Side-chain replacements in a helical minibinder for a Lactiplantibacillus phage protein

Target sequence: MPQTSNGVSYDLIEARWMHTYIGYHGQSIELTGFQDGEKVSSKQNTATHTQQKTFEGNNMIFQSNDKGGTFTLTLVPGSHTNNLLHYLYQQSINADADVDPTFSITCANDQTGQVTKGEGCVIQQEPDDQQNSGAYTLAWTVLASEYTTTRNAPDINLD

Starting binder, 65 residues: SSAEKLEEFFEQMQKQFEKELEAYLAKSGNSPDTQKDVEKLRKNFEENFEEDMEFFLLLEENKNS

Computed backbone of the complex, before any changes:
């Protein structure tokens, strides 16, 4: 059944065309087999440009130096992705001094060609439980030290 | 050792999964629909666990090489 363009149809199409990868110690792990209710979203932590009023009432525009971002993964207990995040979290708190505990995240949208990357990622804490619309899920917050968004031509070297 | 750390992680993962199910039951009650959801979650974990354990062992070996 076709849906209108009032954001509902657009959101559904984007979810179907998203590919998410975890980079960890030279391995690229594609997150597949997402179950109903699982999703990935992200944002930059600080707006690139901000506005501040002066004492005289004028506005000044500032560019932020904060390159970080936050990924939120909503996952089902026992799923492959949820188990992977538990593994990554435990590695981060138990890491030997000479082992890099961080990972990277890449979200590629095949429909738009948009690629979002988080580098130097760590999981903030063990997940919070949620129950939305009857589905039991866990919310993971991932802090990225560097967060970028670029737009590439579709299908270019994403495999 | 790395093998001992992973075995402890696997035991912790199983315990954490059961804790997550207990929290779900505590919030949702003991209805037939909730029991059906719990069975789906348990099956989901059981089907994935051995494959994920094998994968995490490979990740651990690559991390140390």
């Amino acid at each position: 059944m076709p849906q209108t363009s009032n954001g509902v149809s657009y959101d559904l199409i984007e979810a179907r065309w998203m590919h998410t990868y975890i980079g960890y110690h030279g391995q690229s792990i594609e997150l597949t087999g997402f179950q109903d209710g699982e999703k990935v979203s992200s944002k930059q932590n600080t707006a690139t440009h901000t506005q501040q009023k002066t004492f005289e009432g004028n506005n000044m525009i500032f560019q932020s130096n904060d390159k970080g971002g936050t990924f939120t993964l909503t996952l089902v207990p026992g799923s492959h992705t949820n188990n992977l995040l538990h593994y990554l979290y435990q590695q981060s708190i138990n890491a030997d001094a000479d082992v890099d505990p961080t990972f990277s995240i890449t979200c590629a949208n095949d429909q738009t060609g948009q690629v979002t990357k988080g580098e130097g990622c760590v999981i903030q804490q063990e997940p919070d439980d949620q129950q939305n619309s009857g589905a039991y899920t866990l919310a993971w917050t991932v802090l990225a030290s560097e967060y970028t968004t670029t737009r590439n031509a579709p299908d270019i070297n994403l495999d | 050792s790395s093998a001992e750390k992973l075995e402890e992680f696997f035991e912790q993962m199983q315990k954490q999964f059961e804790k997550e199910l207990e929290a779900y039951l505590a919030k949702s009650g003991n209805s037939p629909d909730t029991q059906k959801d719990v069975e789906k979650l348990r099956k989901n974990f059981e089907e994935n666990f051995e494959e994920d354990m094998e994968f995490f062992l490979l990740l651990e070996e690559n991390k140390n090489s």

The site centred on a helical stretch of the target carrying His80, Asn83, Leu84, His86, Tyr87, Gln90 and Gln91. Around it lay the loop holding Pro77 and Gly78, and strand residues including Gln27, Ile29 and Tyr136. The binder laid two helices across this surface.

All structures and effects on binding here came from computational prediction, and none was measured. Each step was made on the reference, meaning the best design up to that point. Replaced residues are always the binder's.

1. Leucine went in place of Met13, a first-helix residue that packed on the target's Asn83. For this variant, we'd expect stronger binding than for the starting design, and it became the reference. Leu13 kept Asn83 and also reached the target's His86. Its branched, less flexible side chain probably fitted this patch more snugly.

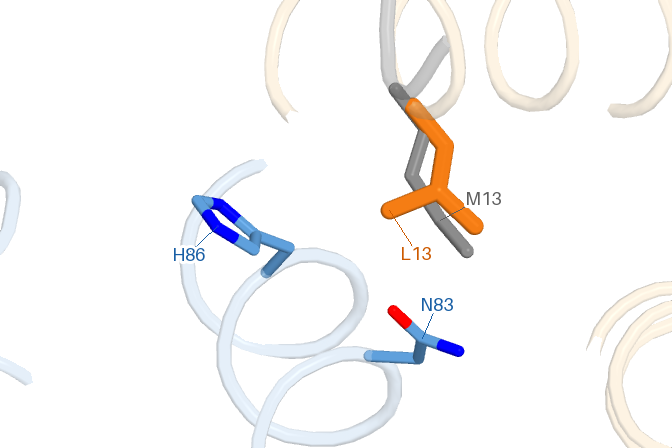
Leucine in place of Met13 near target Asn83 and His86, with the old side chain gray, the new one orange and target residues blue. Dashes in these pictures mark polar contacts in a single prediction; the text counts only contacts that most of the models share.

2. Lysine went in place of Gln16, phenylalanine in place of Leu21 and alanine in place of Asn62. Gln16 had rested on the target's His86, Leu21 had no steady partner, and Asn62 had hydrogen-bonded to the target's Gln27. In predicted binding, the set was an improvement, and it was carried forward. Lys16 kept His86 and formed a salt bridge with target Glu126, Phe21 covered target Pro77, and Ala62 still touched Gln27. The new charge pair and ring contact may have outweighed the losses, which included binder Lys5's salt bridge to target Asp96, but no replacement was tested alone.

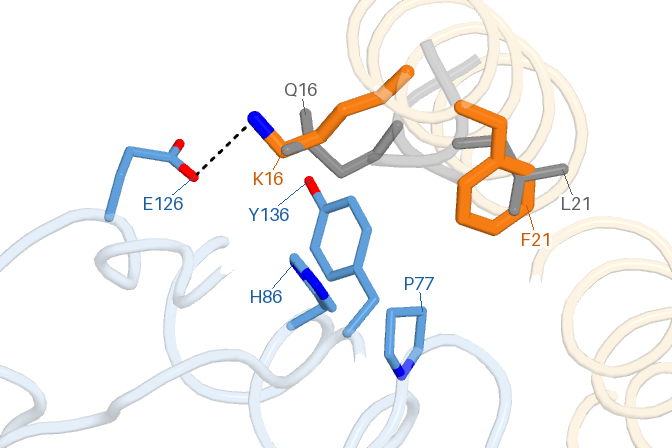
Lysine in place of Gln16 and phenylalanine in place of Leu21, with target Pro77, His86, Glu126 and Tyr136.

3. This step put glutamine in place of Lys27, glutamate in place of Asp52 and methionine in place of Lys63. On the target, Lys27 had grazed Gln131, Asp52 had hydrogen-bonded to His80 and Asn83, and Lys63 had met His25, Val99 and Gln91. With these replacements, the binder was expected to bind far less tightly. No reliable complex emerged. Glutamate's extra carbon may have pushed the acid group past its partners, though the other replacements could have contributed.

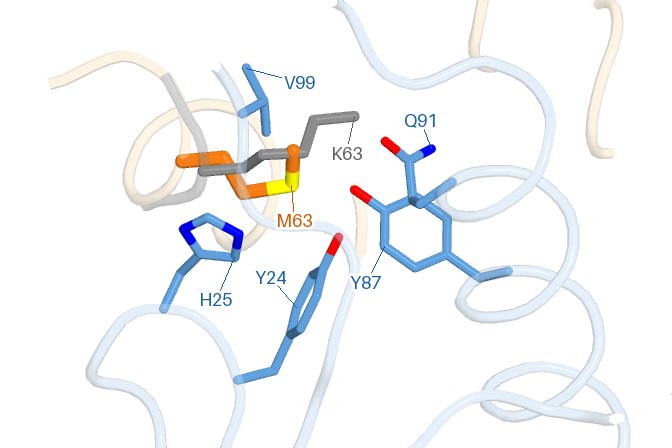
Methionine in place of Lys63, with target Tyr24, His25, Tyr87, Gln91 and Val99.

4. Methionine went in place of Phe17, asparagine in place of Tyr24 and glutamate in place of Asp52. Phe17 had packed on target Pro77 and His86, binder Tyr24 on target Gln131 and Tyr136, and Asp52 had bonded to His80 and Asn83. In the presence of these replacements, predicted binding appeared greatly diminished. The binder's placement was again uncertain. Sharing Glu52 with step 3 added to the suspicion of that residue without isolating it.

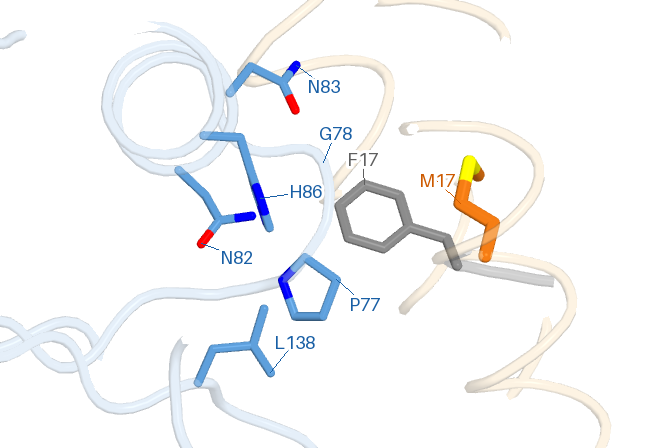
Methionine in place of Phe17, laid onto the reference's pose near target Pro77, Asn83 and His86.

5. Lysine went in place of Phe17, valine in place of Tyr24 and leucine in place of Phe55. These rings had covered the target's Pro77 and His86, Gln131 and Tyr136, and Ile29, respectively. Afterwards, the binder was predicted to bind about as before, so the reference stayed. Lys17 hydrogen-bonded to target Asn82 and His86, while Val24 and Leu55 kept their predecessors' packing partners. Several contacts with Pro77 disappeared, perhaps offsetting the new bonds.

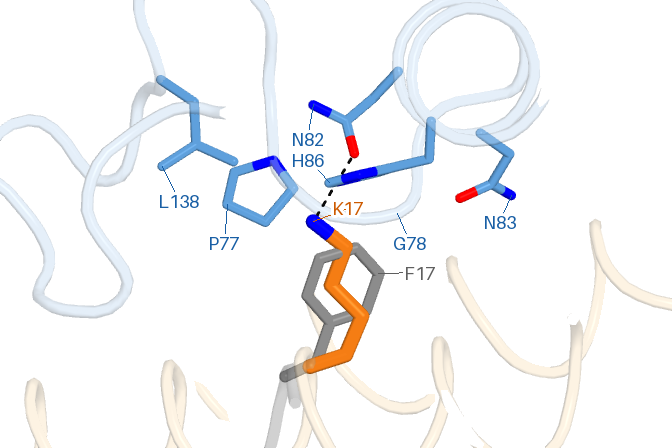
Lysine in place of Phe17, with target Pro77, Asn82, Asn83 and His86.

6. Alanine went in place of Lys63, which had packed on target His25 and Val99 and hydrogen-bonded to Gln91. This likely left complex formation unaffected in the model, and it was not kept. Ala63 touched the target's Tyr24 and His25. The lysine's bond near the end of the second helix was evidently dispensable, perhaps because water competes well at an interface's edge.

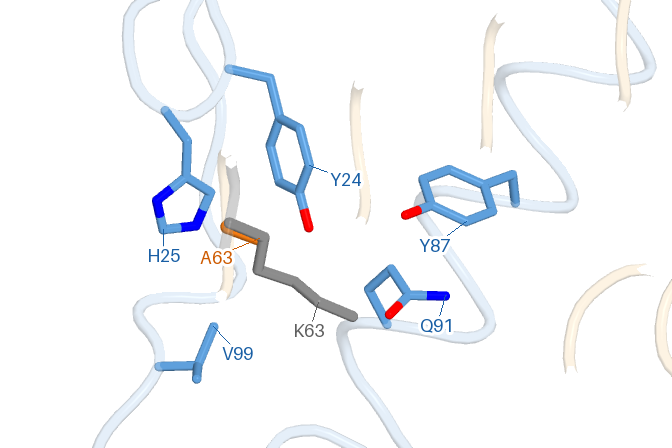
Alanine in place of Lys63, with target Tyr24, His25, Gln91 and Val99.

7. Serine went in place of Leu59, a second-helix residue nestled among the target's Tyr24, Gln27, Ile29 and Tyr87. For this variant, we'd expect much weaker binding than the reference's. Ser59 reached only the tyrosines, the binder shifted, and its Lys16 lost the salt bridge to target Glu126. A small polar side chain probably could not fill the largely nonpolar hollow that helped seat the helix.

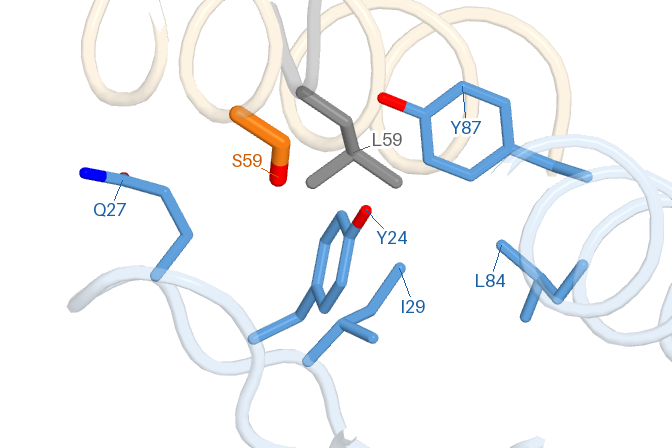
Serine in place of Leu59, with target Tyr24, Gln27, Ile29, Leu84 and Tyr87.

8. Methionine went in place of Leu41, which had leaned on target Pro77 and Tyr136. In predicted binding, this was neither a gain nor a loss, and leucine stayed. Met41 kept those partners and added target Val76. Either hydrophobic side chain seemed adequate, and the extra contact brought no clear benefit.

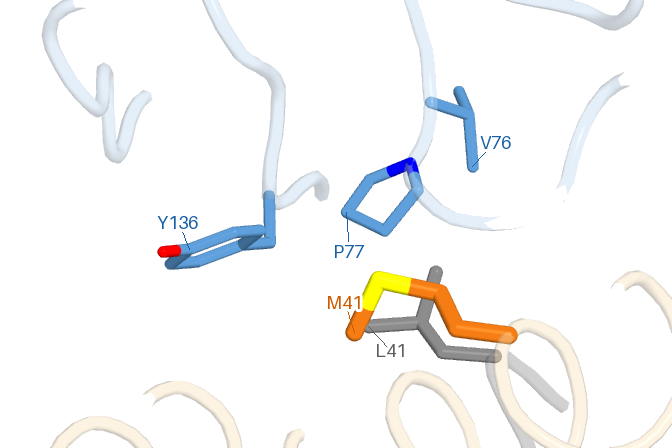
Methionine in place of Leu41, with target Val76, Pro77 and Tyr136.

9. This step put isoleucine in place of Phe9, glutamate in place of Lys27 and tryptophan in place of Phe56. On the target, Phe9 had covered His86, Tyr87 and Gln90, Lys27 had brushed Gln131, and Phe56 had covered Asn83, Leu84 and Tyr87. With this set, the binder was expected to bind far less tightly. The model found no convincing arrangement. Shrinking one side chain beside Tyr87 while enlarging another may have spoiled the fit.

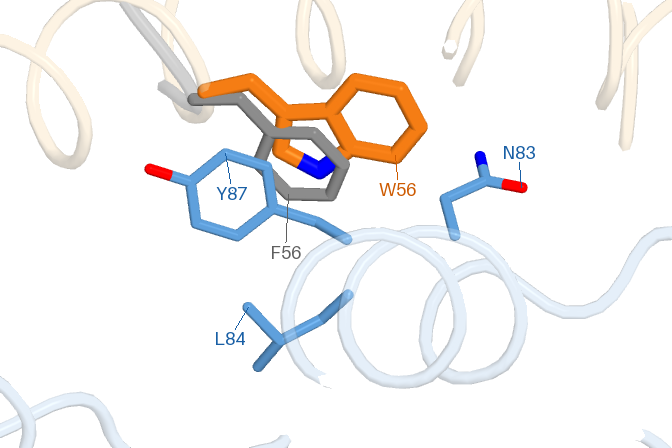
Tryptophan in place of Phe56, with target Asn83, Leu84 and Tyr87.

10. Methionine went in place of Phe9, tyrosine in place of Asn48 and isoleucine in place of Ala62. Phe9 had lain on the target's central helix, Asn48 had hydrogen-bonded to target His80 and the Gly78 backbone, and Ala62 had touched target Gln27. In their presence, predicted binding appeared sharply diminished. With no dependable complex to inspect, the cause stayed open. Tyrosine could hardly have reproduced asparagine's short-range bonds, and Phe9's ring was gone too.

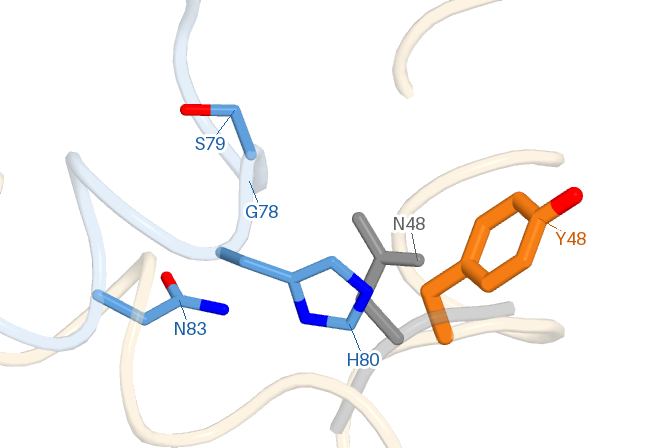
Tyrosine in place of Asn48, laid onto the reference's pose near target Gly78, Ser79, His80 and Asn83.

11. Threonine alone went in place of Phe9, the ring against target His86, Tyr87 and Gln90. After this replacement, the model suggested that the binder likely bound more loosely. Thr9 retained only Gln90, and binder Phe17 lost touch with His86. A broad ring probably suited this aromatic surface, which would also fit the results with isoleucine and methionine.

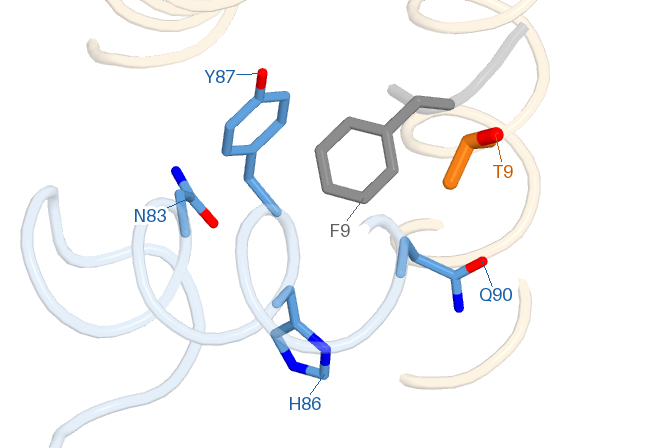
Threonine in place of Phe9, with target Asn83, His86, Tyr87 and Gln90.

12. Leucine went in place of Asn48, histidine in place of Glu51 and leucine in place of Phe55. Asn48 and Glu51 had both hydrogen-bonded to target His80, Asn48 also to the Gly78 backbone, and Phe55 had packed on target Ile29. The combination was predicted to strongly disfavor complex formation. Leu48 merely rested on His80, His51 had no lasting partner, and Leu55 kept Ile29. The binder shifted, its Phe17 and Phe21 leaving target Pro77. Since Leu55 was tolerated in step 5, the lost hydrogen bonds were the likelier cause.

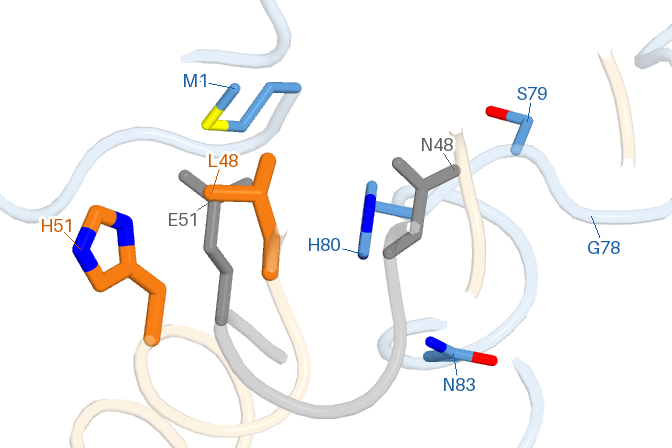
Leucine in place of Asn48 and histidine in place of Glu51, with target Gly78, Ser79, His80 and Asn83.

13. This step put leucine in place of Phe17, glutamate in place of Asp52 and glycine in place of Phe56. Their target partners had been Pro77 and His86, His80 and Asn83, and Asn83, Leu84 and Tyr87, respectively. For this variant, we'd expect far weaker binding. It could not be placed with confidence. Besides the suspect Glu52, glycine removed a central ring and may have destabilized the second helix.

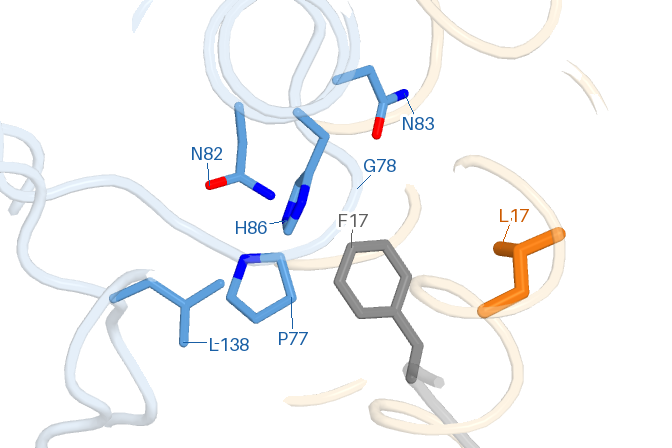
Leucine in place of Phe17, laid onto the reference's pose near target Pro77, Asn83 and His86.

14. Methionine went in place of Phe17, leucine in place of Phe55 and lysine in place of Leu58. Phe17 had touched target Pro77 and His86, Phe55 target Ile29, and Leu58 nothing consistently. In predicted binding, this was an improvement, and it became the reference. Met17 kept Pro77, Leu55 kept Ile29, and Lys58 stayed free of the target, so the contacts did not explain the gain. Methionine's acceptance here suggested that step 4 had suffered from its other replacements.

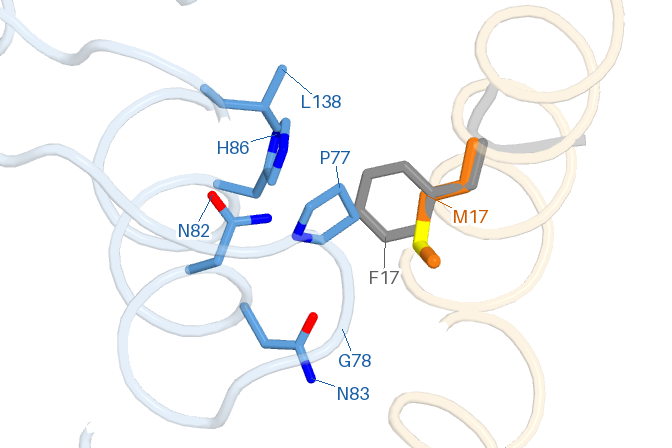
Methionine in place of Phe17, with target Pro77, Gly78, Asn83 and His86.

15. Arginine went in place of Glu51, phenylalanine in place of Asp52 and isoleucine in place of Lys63. Both acids had hydrogen-bonded to target His80, Asp52 also to Asn83, and Lys63 to target Gln91. With these replacements, the binder was expected to bind much less tightly. No credible complex was found. Position 63 had accepted alanine, so stripping the acids from around His80 seemed the more plausible cause.

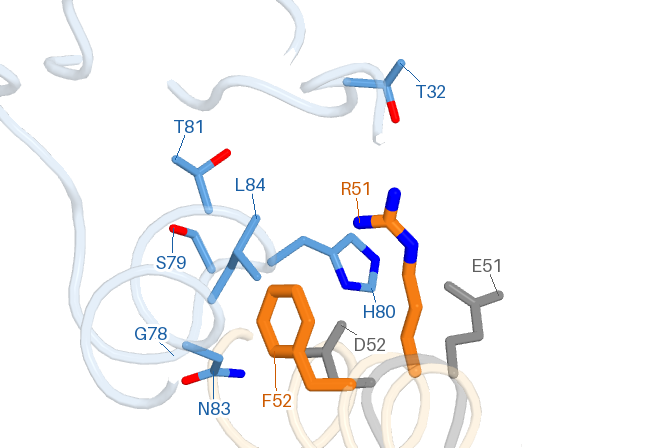
Arginine in place of Glu51 and phenylalanine in place of Asp52, laid onto the reference's pose near target His80, Asn83 and Leu84.

16. Alanine went in place of Leu13, tryptophan in place of Met17 and leucine in place of Phe56. On the target, Leu13 had covered Asn83 and His86, Met17 Pro77, and Phe56 Asn83, Leu84 and Tyr87. In the presence of this set, predicted binding appeared greatly diminished. Ala13 only skimmed His86, Trp17 moved to target Leu138, and Leu56 retained just Tyr87. The smaller side chains at 13 and 56 probably left the target's helix poorly covered.

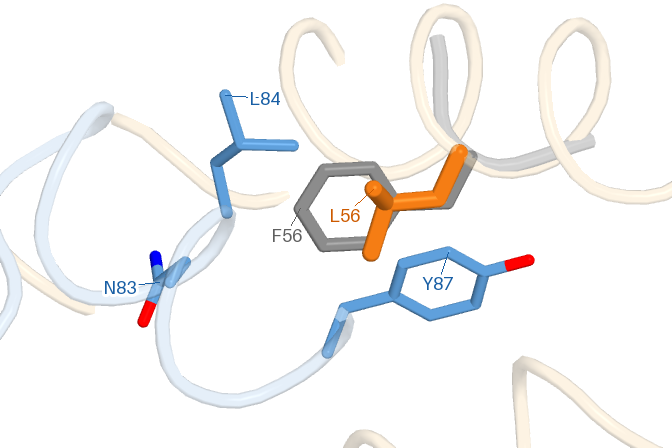
Leucine in place of Phe56, with target Asn83, Leu84 and Tyr87.

17. This step put leucine in place of Phe21, glycine in place of Asn44 and aspartate in place of Glu60. Phe21 had packed on target Pro77, Asn44 had hydrogen-bonded to target Gln35 and the Pro77 backbone, and Glu60 to target Tyr87. Afterwards, the binder likely bound as before, by prediction, and the reference stayed. Leu21 met target Tyr136, Gly44 hardly reached target Gly78, and Asp60 still bonded to Tyr87. Binder Glu51 lost its bond to His80. That bond and Asn44's were apparently expendable, unless other changes compensated.

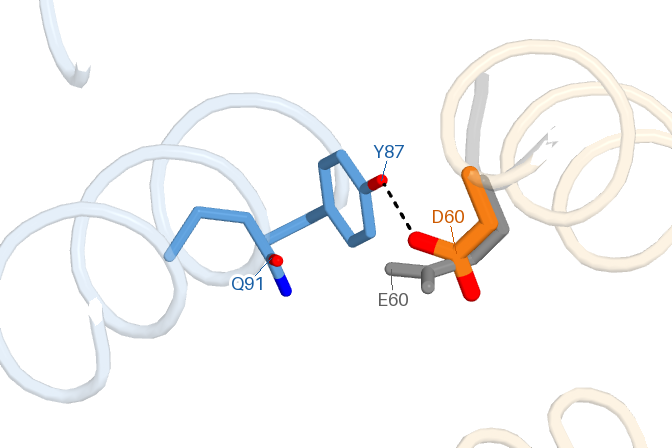
Aspartate in place of Glu60, with target Tyr87 and Gln91.

The best design overall came from step 14 and carried Leu13, Lys16, Met17, Phe21, Leu55, Lys58 and Ala62. Its modelled interface was confident, and it was predicted to bind far better than the start.

Final binder: SSAEKLEEFFEQLQKKMEKEFEAYLAKSGNSPDTQKDVEKLRKNFEENFEEDMELFLKLEEAKNS

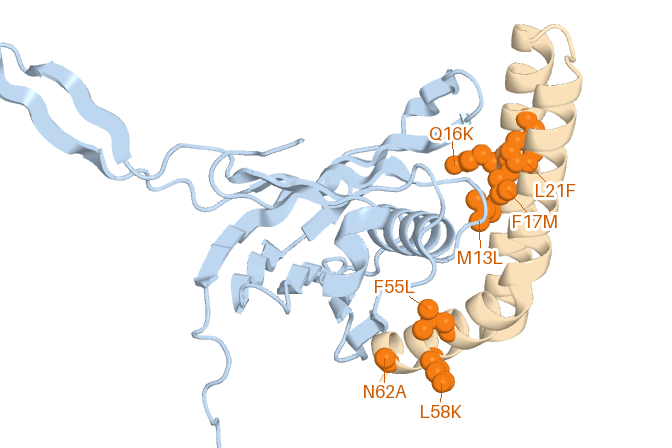
The final complex, with the target pale blue, the binder pale orange and side chains that differ from the start as orange spheres.

The predictions favored close hydrophobic cover of the target's central helix and neighboring strands. Single replacements supported leucine at binder position 13 against Asn83 and His86, phenylalanine at 9 against His86, Tyr87 and Gln90, and leucine at 59 between Ile29 and Tyr87. Phenylalanine at 56 also looked important, though it was only changed alongside other residues.

Around the target's His80, the predictions favored short hydrogen-bonding side chains, binder Asn48 and Asp52. Every variant altering either fared far worse, always with other replacements present. Lys16 opposite target Glu126 and nonpolar cover of Pro77 belonged to improving sets, while binder positions 17, 24, 41, 55 and 63 allowed some variety. The changes to avoid, by these predictions, were small polar residues at 9 or 59, resizing the ring at 56, and lengthening or removing the polar side chains at 48 and 52.